Design review of a minibinder against a superfamily II RNA helicase

The target is a superfamily II RNA helicase from Rubrobacteraceae.

Target sequence: MEERASRTPEISLEDTFLMAVAGLPEEDVRAAVVAEALGHLQRGFDAHYAGGGATDDDVLVGDNSYALAVETIARLDEPRFVAVASRMIRDGAGLIAAGGAVSLQTWIPHLAGLLDIISGEGEARSEARIEEAAEELRKRSG

Starting binder and first baseline: HFNFILAIFEKMTGGDPEKILELVKSGKLMKGLQKAQEKIKKSGKKFKTPDETEKYLFKLYIEEIKKLQ

Here is the predicted structure of the unmutated complex.
């Protein structure tokens, strides 16, 4: 939401995933649900870690956003999606706790894993699609 | 910052995706979080440090979720 103090926008996980899915040969109704969950997950990280100092309310918003992300993807009744979502939360939170910062590189393997569950094309091919989608979004925002 | 959702998943399910799925689909996670947040807001409790806040809220989250099981 308030990610734009500069001219370099943070990449939307939701939009990146949808762009990559649009490149698949067949539509899959699960894609919209996964993308929605990614939106909630990104909002959780934004609430907890943007700006350097989370208020008590920011902590609760983040907790609720993470829970909503997992609840949303759980509607697909596929444990593999839940496993990826929980690993994203763990890897992102762990990286920040270690003094690092989350970035597109952090998320690419996870987005690829979600895409692979839908596409069945394998992680390498799915990762390529995610990278292509992210690059396309950067060009469109420029 | 402490990630309560990860801690809840580890504590309640051992991180097992199938058990996480059941916890979440049942509505127990969201309902437990909501009840805990209502209780802390109603209590008016203030803590000296973030660590004290984290410990209290986590304990309350676990308690409220377990009541729904």
């Amino acid at each position: 939401m308030e990610e734009r103090a500069s001219r370099t926008p943070e990449i939307s996980l939701e939009d990146t995933f949808l762009m990559a899915v649009a490149g698949l040969p067949e539509e899959d109704v699960r894609a919209a649900v996964v993308a929605e969950a990614l939106g909630h997950l990104q909002r959780g990280f934004d609430a907890h870690y943007a700006g350097g100092g989370a208020t008590d309310d920011d902590v609760l918003v983040g907790d609720n956003s993470y829970a909503l992300a997992v609840e949303t993807i759980a509607r697909l009744d596929e444990p593999r999606f839940v496993a990826v979502a929980s690993r994203m939360i763990r890897d992102g939170a762990g990286l920040i706790a270690a003094g690092g910062a989350v970035s597109l590189q952090t998320w690419i393997p996870h987005l690829a894993g979600l895409l692979d569950i839908i596409s069945g094309e394998g992680e390498a091919r799915s990762e390529a699609r995610i990278e292509e989608a992210a690059e396309e979004l950067r060009k469109r925002s420029g | 910052h402490f990630n309560f959702i990860l801690a809840i998943f580890e504590k309640m399910t051992g991180g097992d995706p199938e058990k996480i799925l059941e916890l979440v689909k049942s509505g127990k996670l969201m309902k437990g979080l909501q009840k805990a947040q209502e209780k802390i807001k109603k209590s008016g409790k203030k803590f000296k440090t973030p660590d004290e806040t984290e410990k209290y809220l986590f304990k309350l989250y676990i308690e409220e979720i377990k009541k729904l099981q």

All structures here, and all judgments of whether a mutation raises, lowers or preserves binding, are computed rather than measured.

Step 1. If the binder is given L21R and Q37W, it is predicted to bind far worse. Binder L21, in helix 2, rests against target A74, D77, P79 and V82, while Q37, in helix 3, touches target L60 and hydrogen-bonds to N64. The variant cannot be placed reliably on the target. A charge in a mostly nonpolar patch and an oversized ring are both plausible causes.

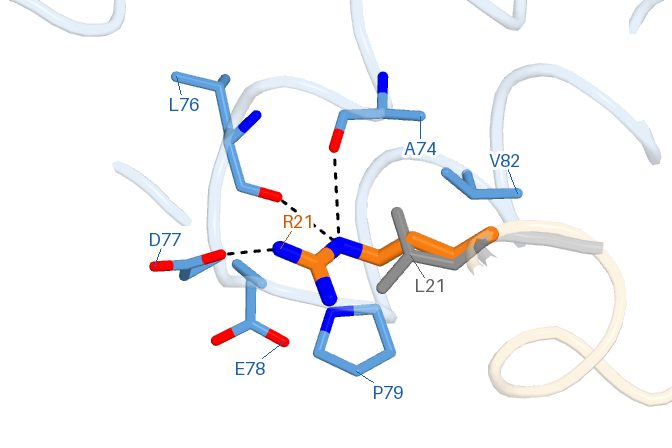
Binder L21R among target A74, D77, P79 and V82, with the old side chain gray, the new one orange and target residues blue. Only one of the repeated predictions is pictured each time, with dashes for its possible hydrogen bonds; only those that persist from model to model count as bonds in the text.

Step 2. I40F, applied to the starting binder, yields a tighter predicted binder. The isoleucine in helix 3 has no lasting contact with the target, whereas phenylalanine reaches target D56 and L60. The larger ring probably covers surface that isoleucine leaves open. I40F enters the baseline.

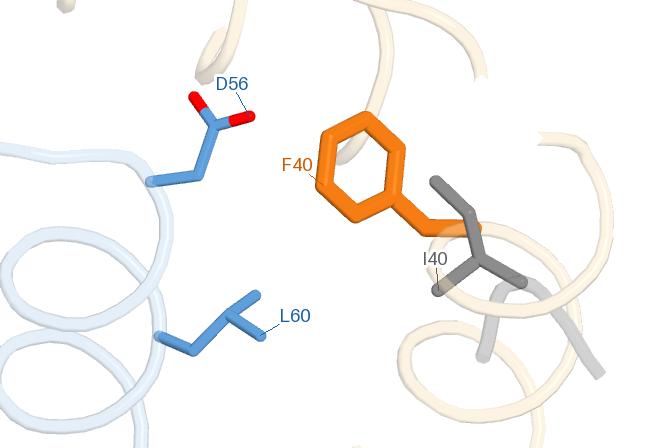
Binder I40F with target D56 and L60.

Step 3. With D51L and Y61I in place, modelled binding is far weaker than for the baseline. Both lie in helix 4. Position 51 makes no stable contact with either side chain, while replacing Y61 removes a hydrogen bond and packing against target D63. That loss may contribute, but this step cannot separate the mutations, and neither is kept.

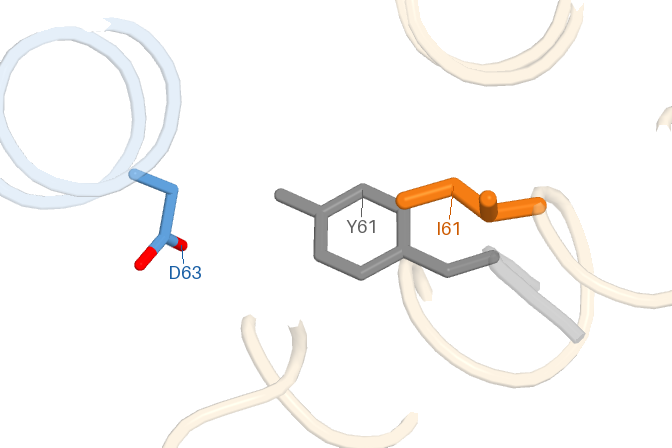
Binder Y61I with target D63.

Step 4. L6D and A36G together strengthen predicted binding. In helix 1, binder L6 lies against target S86 and R90, both polar. Aspartate hydrogen-bonds to the serine and forms a salt bridge with the arginine. Position 36, in helix 3, stays out of contact, so the better chemical match at position 6 is the likelier cause, though it is not tested alone. Both mutations join the baseline.

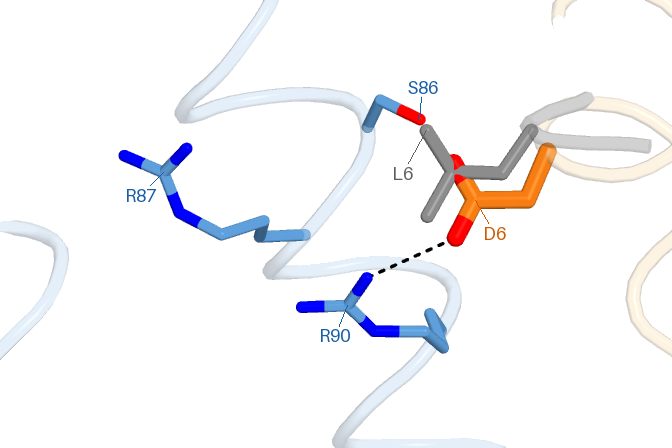
Binder L6D with target S86, R87 and R90.

Step 5. For F9R with G27A, the computed verdict is strongly detrimental. Binder F9, in helix 1, sits against target V82 and S86. Arginine gives up that packing and puts a positive charge near target R90, which probably repels it. The loop mutation G27A loses a marginal contact with target E71 and may also restrict the backbone. Both are dropped.

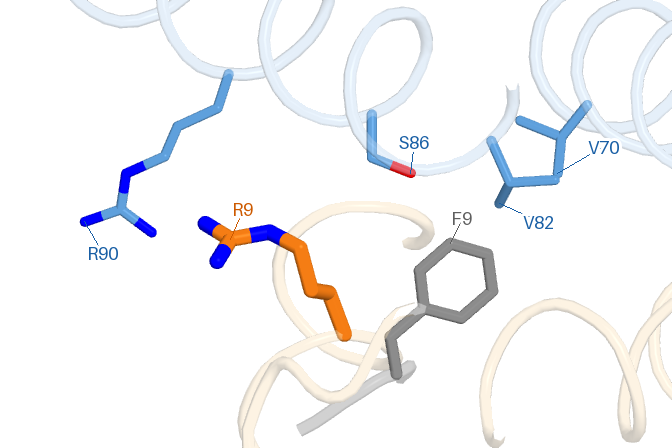
Binder F9R with target V70, V82, S86 and R90.

Step 6. Given L29M, the binder is expected to bind no differently. The leucine in helix 3 only grazes target V70, and methionine settles against both A67 and V70. The added contact brings no clear gain, so the baseline stands.

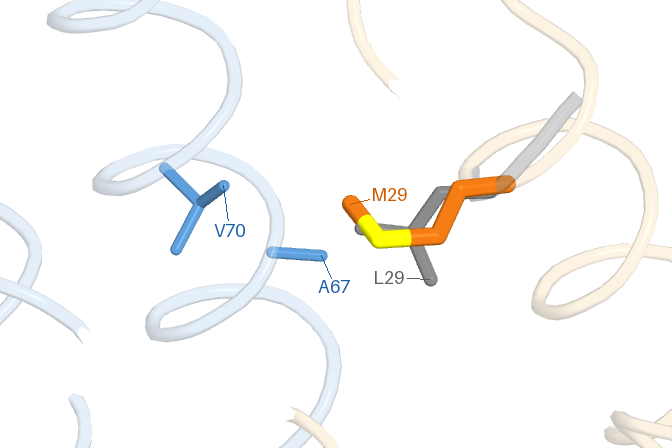
Binder L29M with target A67 and V70.

Step 7. E18M yields a binder predicted to match the baseline. Either side chain at this helix 2 position only brushes target P79, which may be why removing the charge matters little. E18 stays.

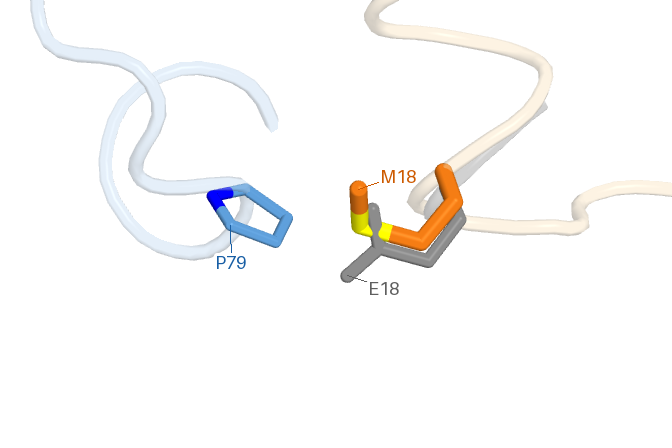
Binder E18M with target P79.

Step 8. With H1V in place, expected binding is about the same as for the baseline. The binder's N-terminal histidine leans on target A93, and valine keeps only a trace of that contact, which therefore seems to count for little. H1 stays.

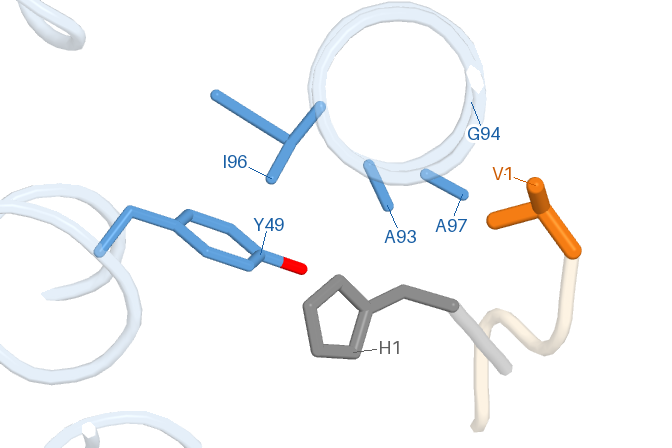
Binder H1V with target Y49, A93, I96 and A97.

Step 9. T53Y leaves predicted binding essentially unchanged. The threonine in helix 4 skims target D56 and V59, while tyrosine makes fuller contact with V59. Contacts near the binder's N-terminus are both gained and lost, with no evident net benefit. The mutation is not kept.

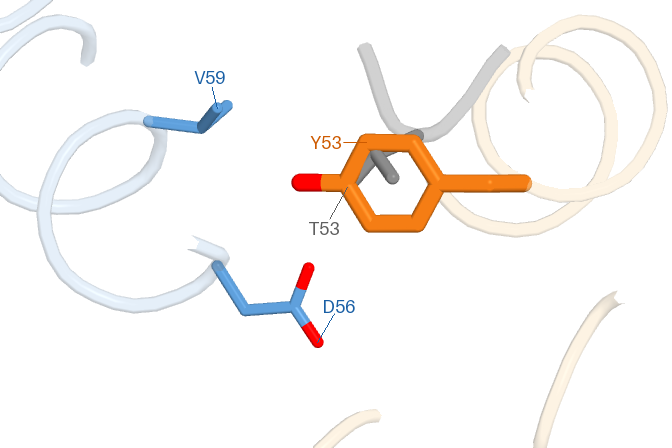
Binder T53Y with target D56 and V59.

Step 10. The variant with V24I and Q37F is computed to be much worse. In helix 2, isoleucine retains the valine's contacts with target V70, E71 and A74 and adds V82. Phenylalanine at binder position 37 still touches target L60 but loses the glutamine's hydrogen bonds to the L60 backbone and to N64. A bulky ring beside these polar groups is a reasonable suspect, although crowding by I24 is not excluded. The baseline stands.

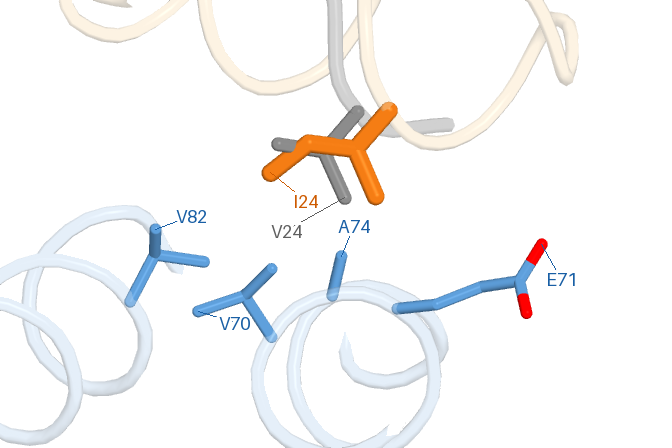
Binder V24I with target V70, E71, A74 and V82.

Step 11. If the binder is given F4A, it is predicted to bind better. The phenylalanine in helix 1 lies against target D63 and Y66, while alanine scarcely reaches D63. Binder I5 now meets both of those residues, and binder F9 shifts from target V82 to V70. Removing the ring may let the helix seat more comfortably, despite some lost contacts elsewhere. F4A is carried forward.

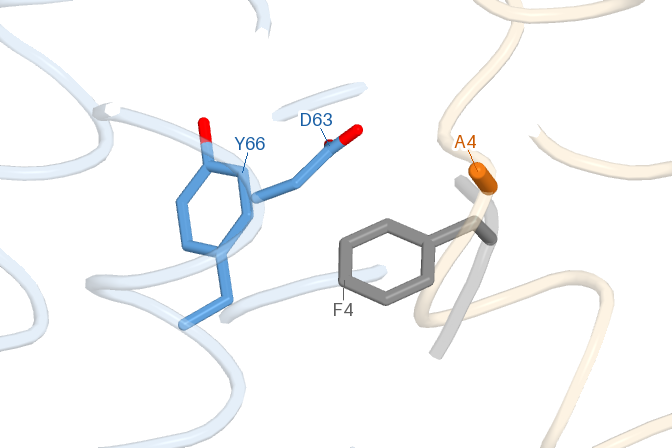
Binder F4A with target D63 and Y66.

Step 12. Y61I, applied alone, yields a binder modelled as equivalent to the baseline. The hydrogen bond and packing with target D63 disappear again, so they seem dispensable here. This points to D51L, or the pairing, as the trouble in step 3, although the baseline has since changed and the contacts do not explain an effect of D51L. Y61 stays.

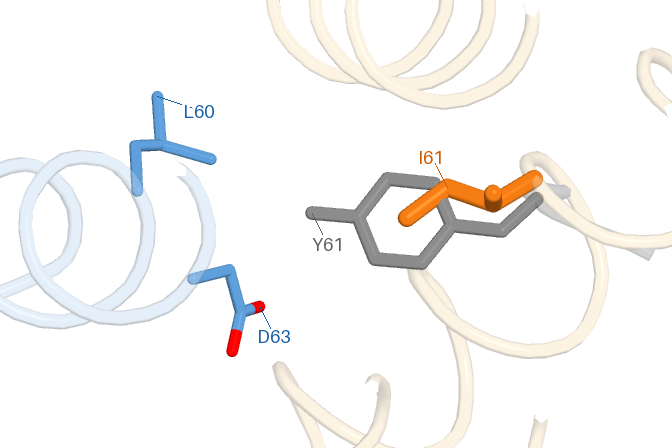
Binder Y61I with target L60 and D63.

Step 13. With H1S and E54D in place, predicted binding is about level with the baseline. Serine loses the histidine's hydrogen bond to target Y49 but still touches Y49 and I96, and its backbone hydrogen-bonds to that of target A93. In helix 4, aspartate adds contact with target V59 but, like glutamate, holds a negative charge near target D63. Neither is kept.

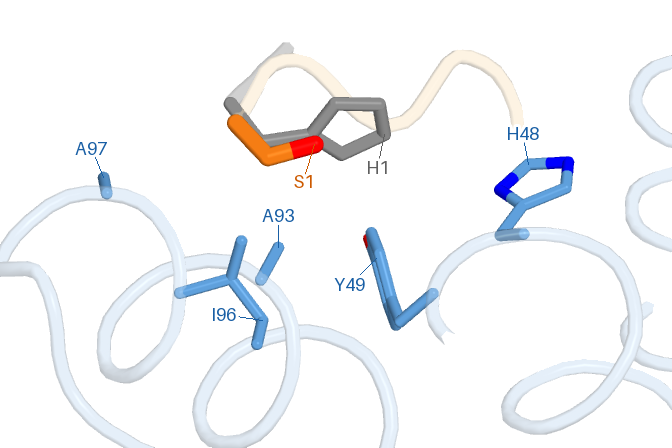
Binder H1S with target Y49, A93 and I96.

Step 14. V24F leaves modelled binding much as it is. Phenylalanine keeps the valine's contacts with target V70 and E71 and extends to A67. The site evidently has room, which makes size at position 24 a less likely explanation for step 10. V24 stays.

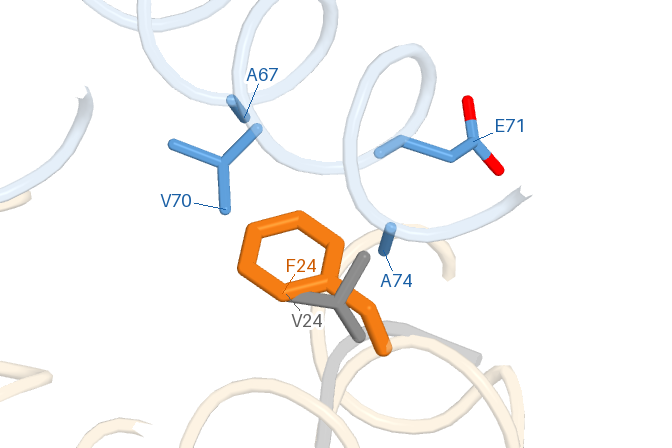
Binder V24F with target A67, V70, E71 and A74.

Step 15. For K25R with Q37N, the computed effect is inconsequential. Arginine in helix 2 preserves the lysine's salt bridge with target D77. The shorter asparagine still touches target L60 but loses the glutamine's hydrogen bonds. Losing those bonds thus seems insufficient to explain steps 1 and 10, and aromatic bulk at position 37 fits the results better. The baseline stands.

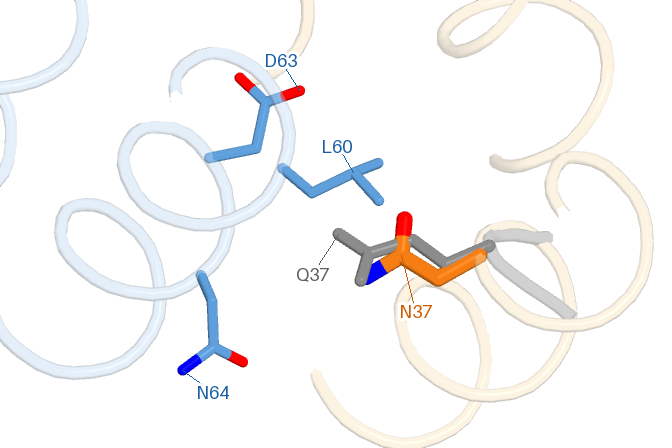
Binder Q37N with target L60, D63 and N64.

Step 16. Given H1Q, the binder is expected to bind about as well as before. Glutamine remains against target Y49 and I96, without the hydrogen bond to Y49 or the contact with A93. As with valine and serine, the terminus appears tolerant. H1 stays.

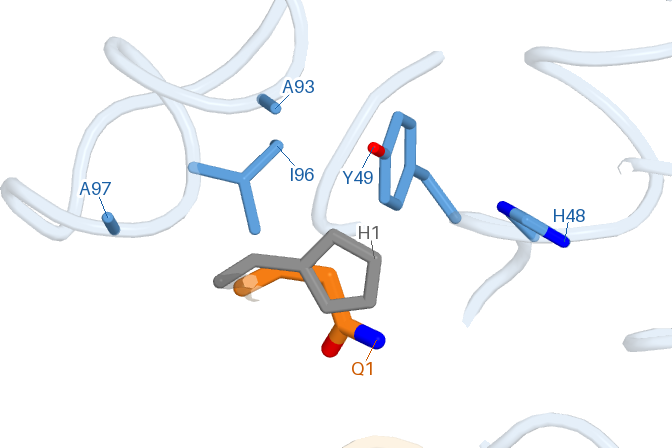
Binder H1Q with target Y49, A93 and I96.

The best design overall is the baseline from step 11, carrying F4A, L6D, A36G and I40F. It is predicted to bind far better than the start, and its interface is modelled with confidence.

Final binder: HFNAIDAIFEKMTGGDPEKILELVKSGKLMKGLQKGQEKFKKSGKKFKTPDETEKYLFKLYIEEIKKLQ

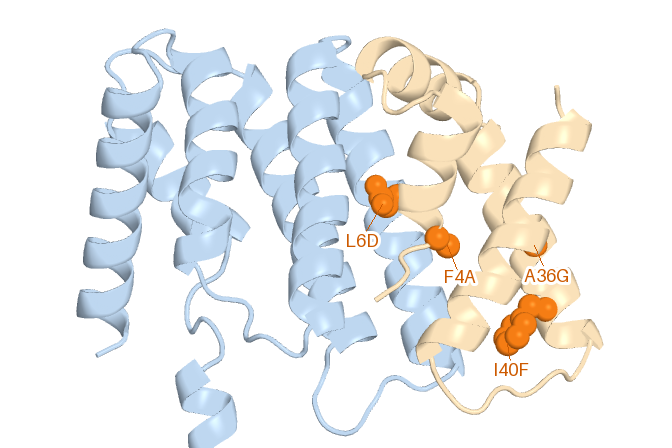
The final complex, with the target pale blue, the binder pale orange and side chains that differ from the start as orange spheres.

The predictions favor a binder that covers the target's nonpolar surface and complements the charges around it. Binder F9, P17, I20, L21 and V24 supply nonpolar side chains to the region around target V70, A74, P79 and V82. Aspartate suits binder position 6, pairing with target R90 alongside binder E10, while lysine or arginine at binder position 25 pairs with target D77. Position 4 does better with a small side chain, and position 40 with an aromatic one that reaches target D56.

Binder positions 1, 18, 24, 29, 53 and 61 each accept the single substitutions tried without a clear gain, so extra contact alone is a poor guide. The predictions argue against arginine at 9 or 21, a large aromatic at 37, where glutamine or asparagine serves, and leucine at 51. Each of these warnings comes from paired mutations and remains an inference.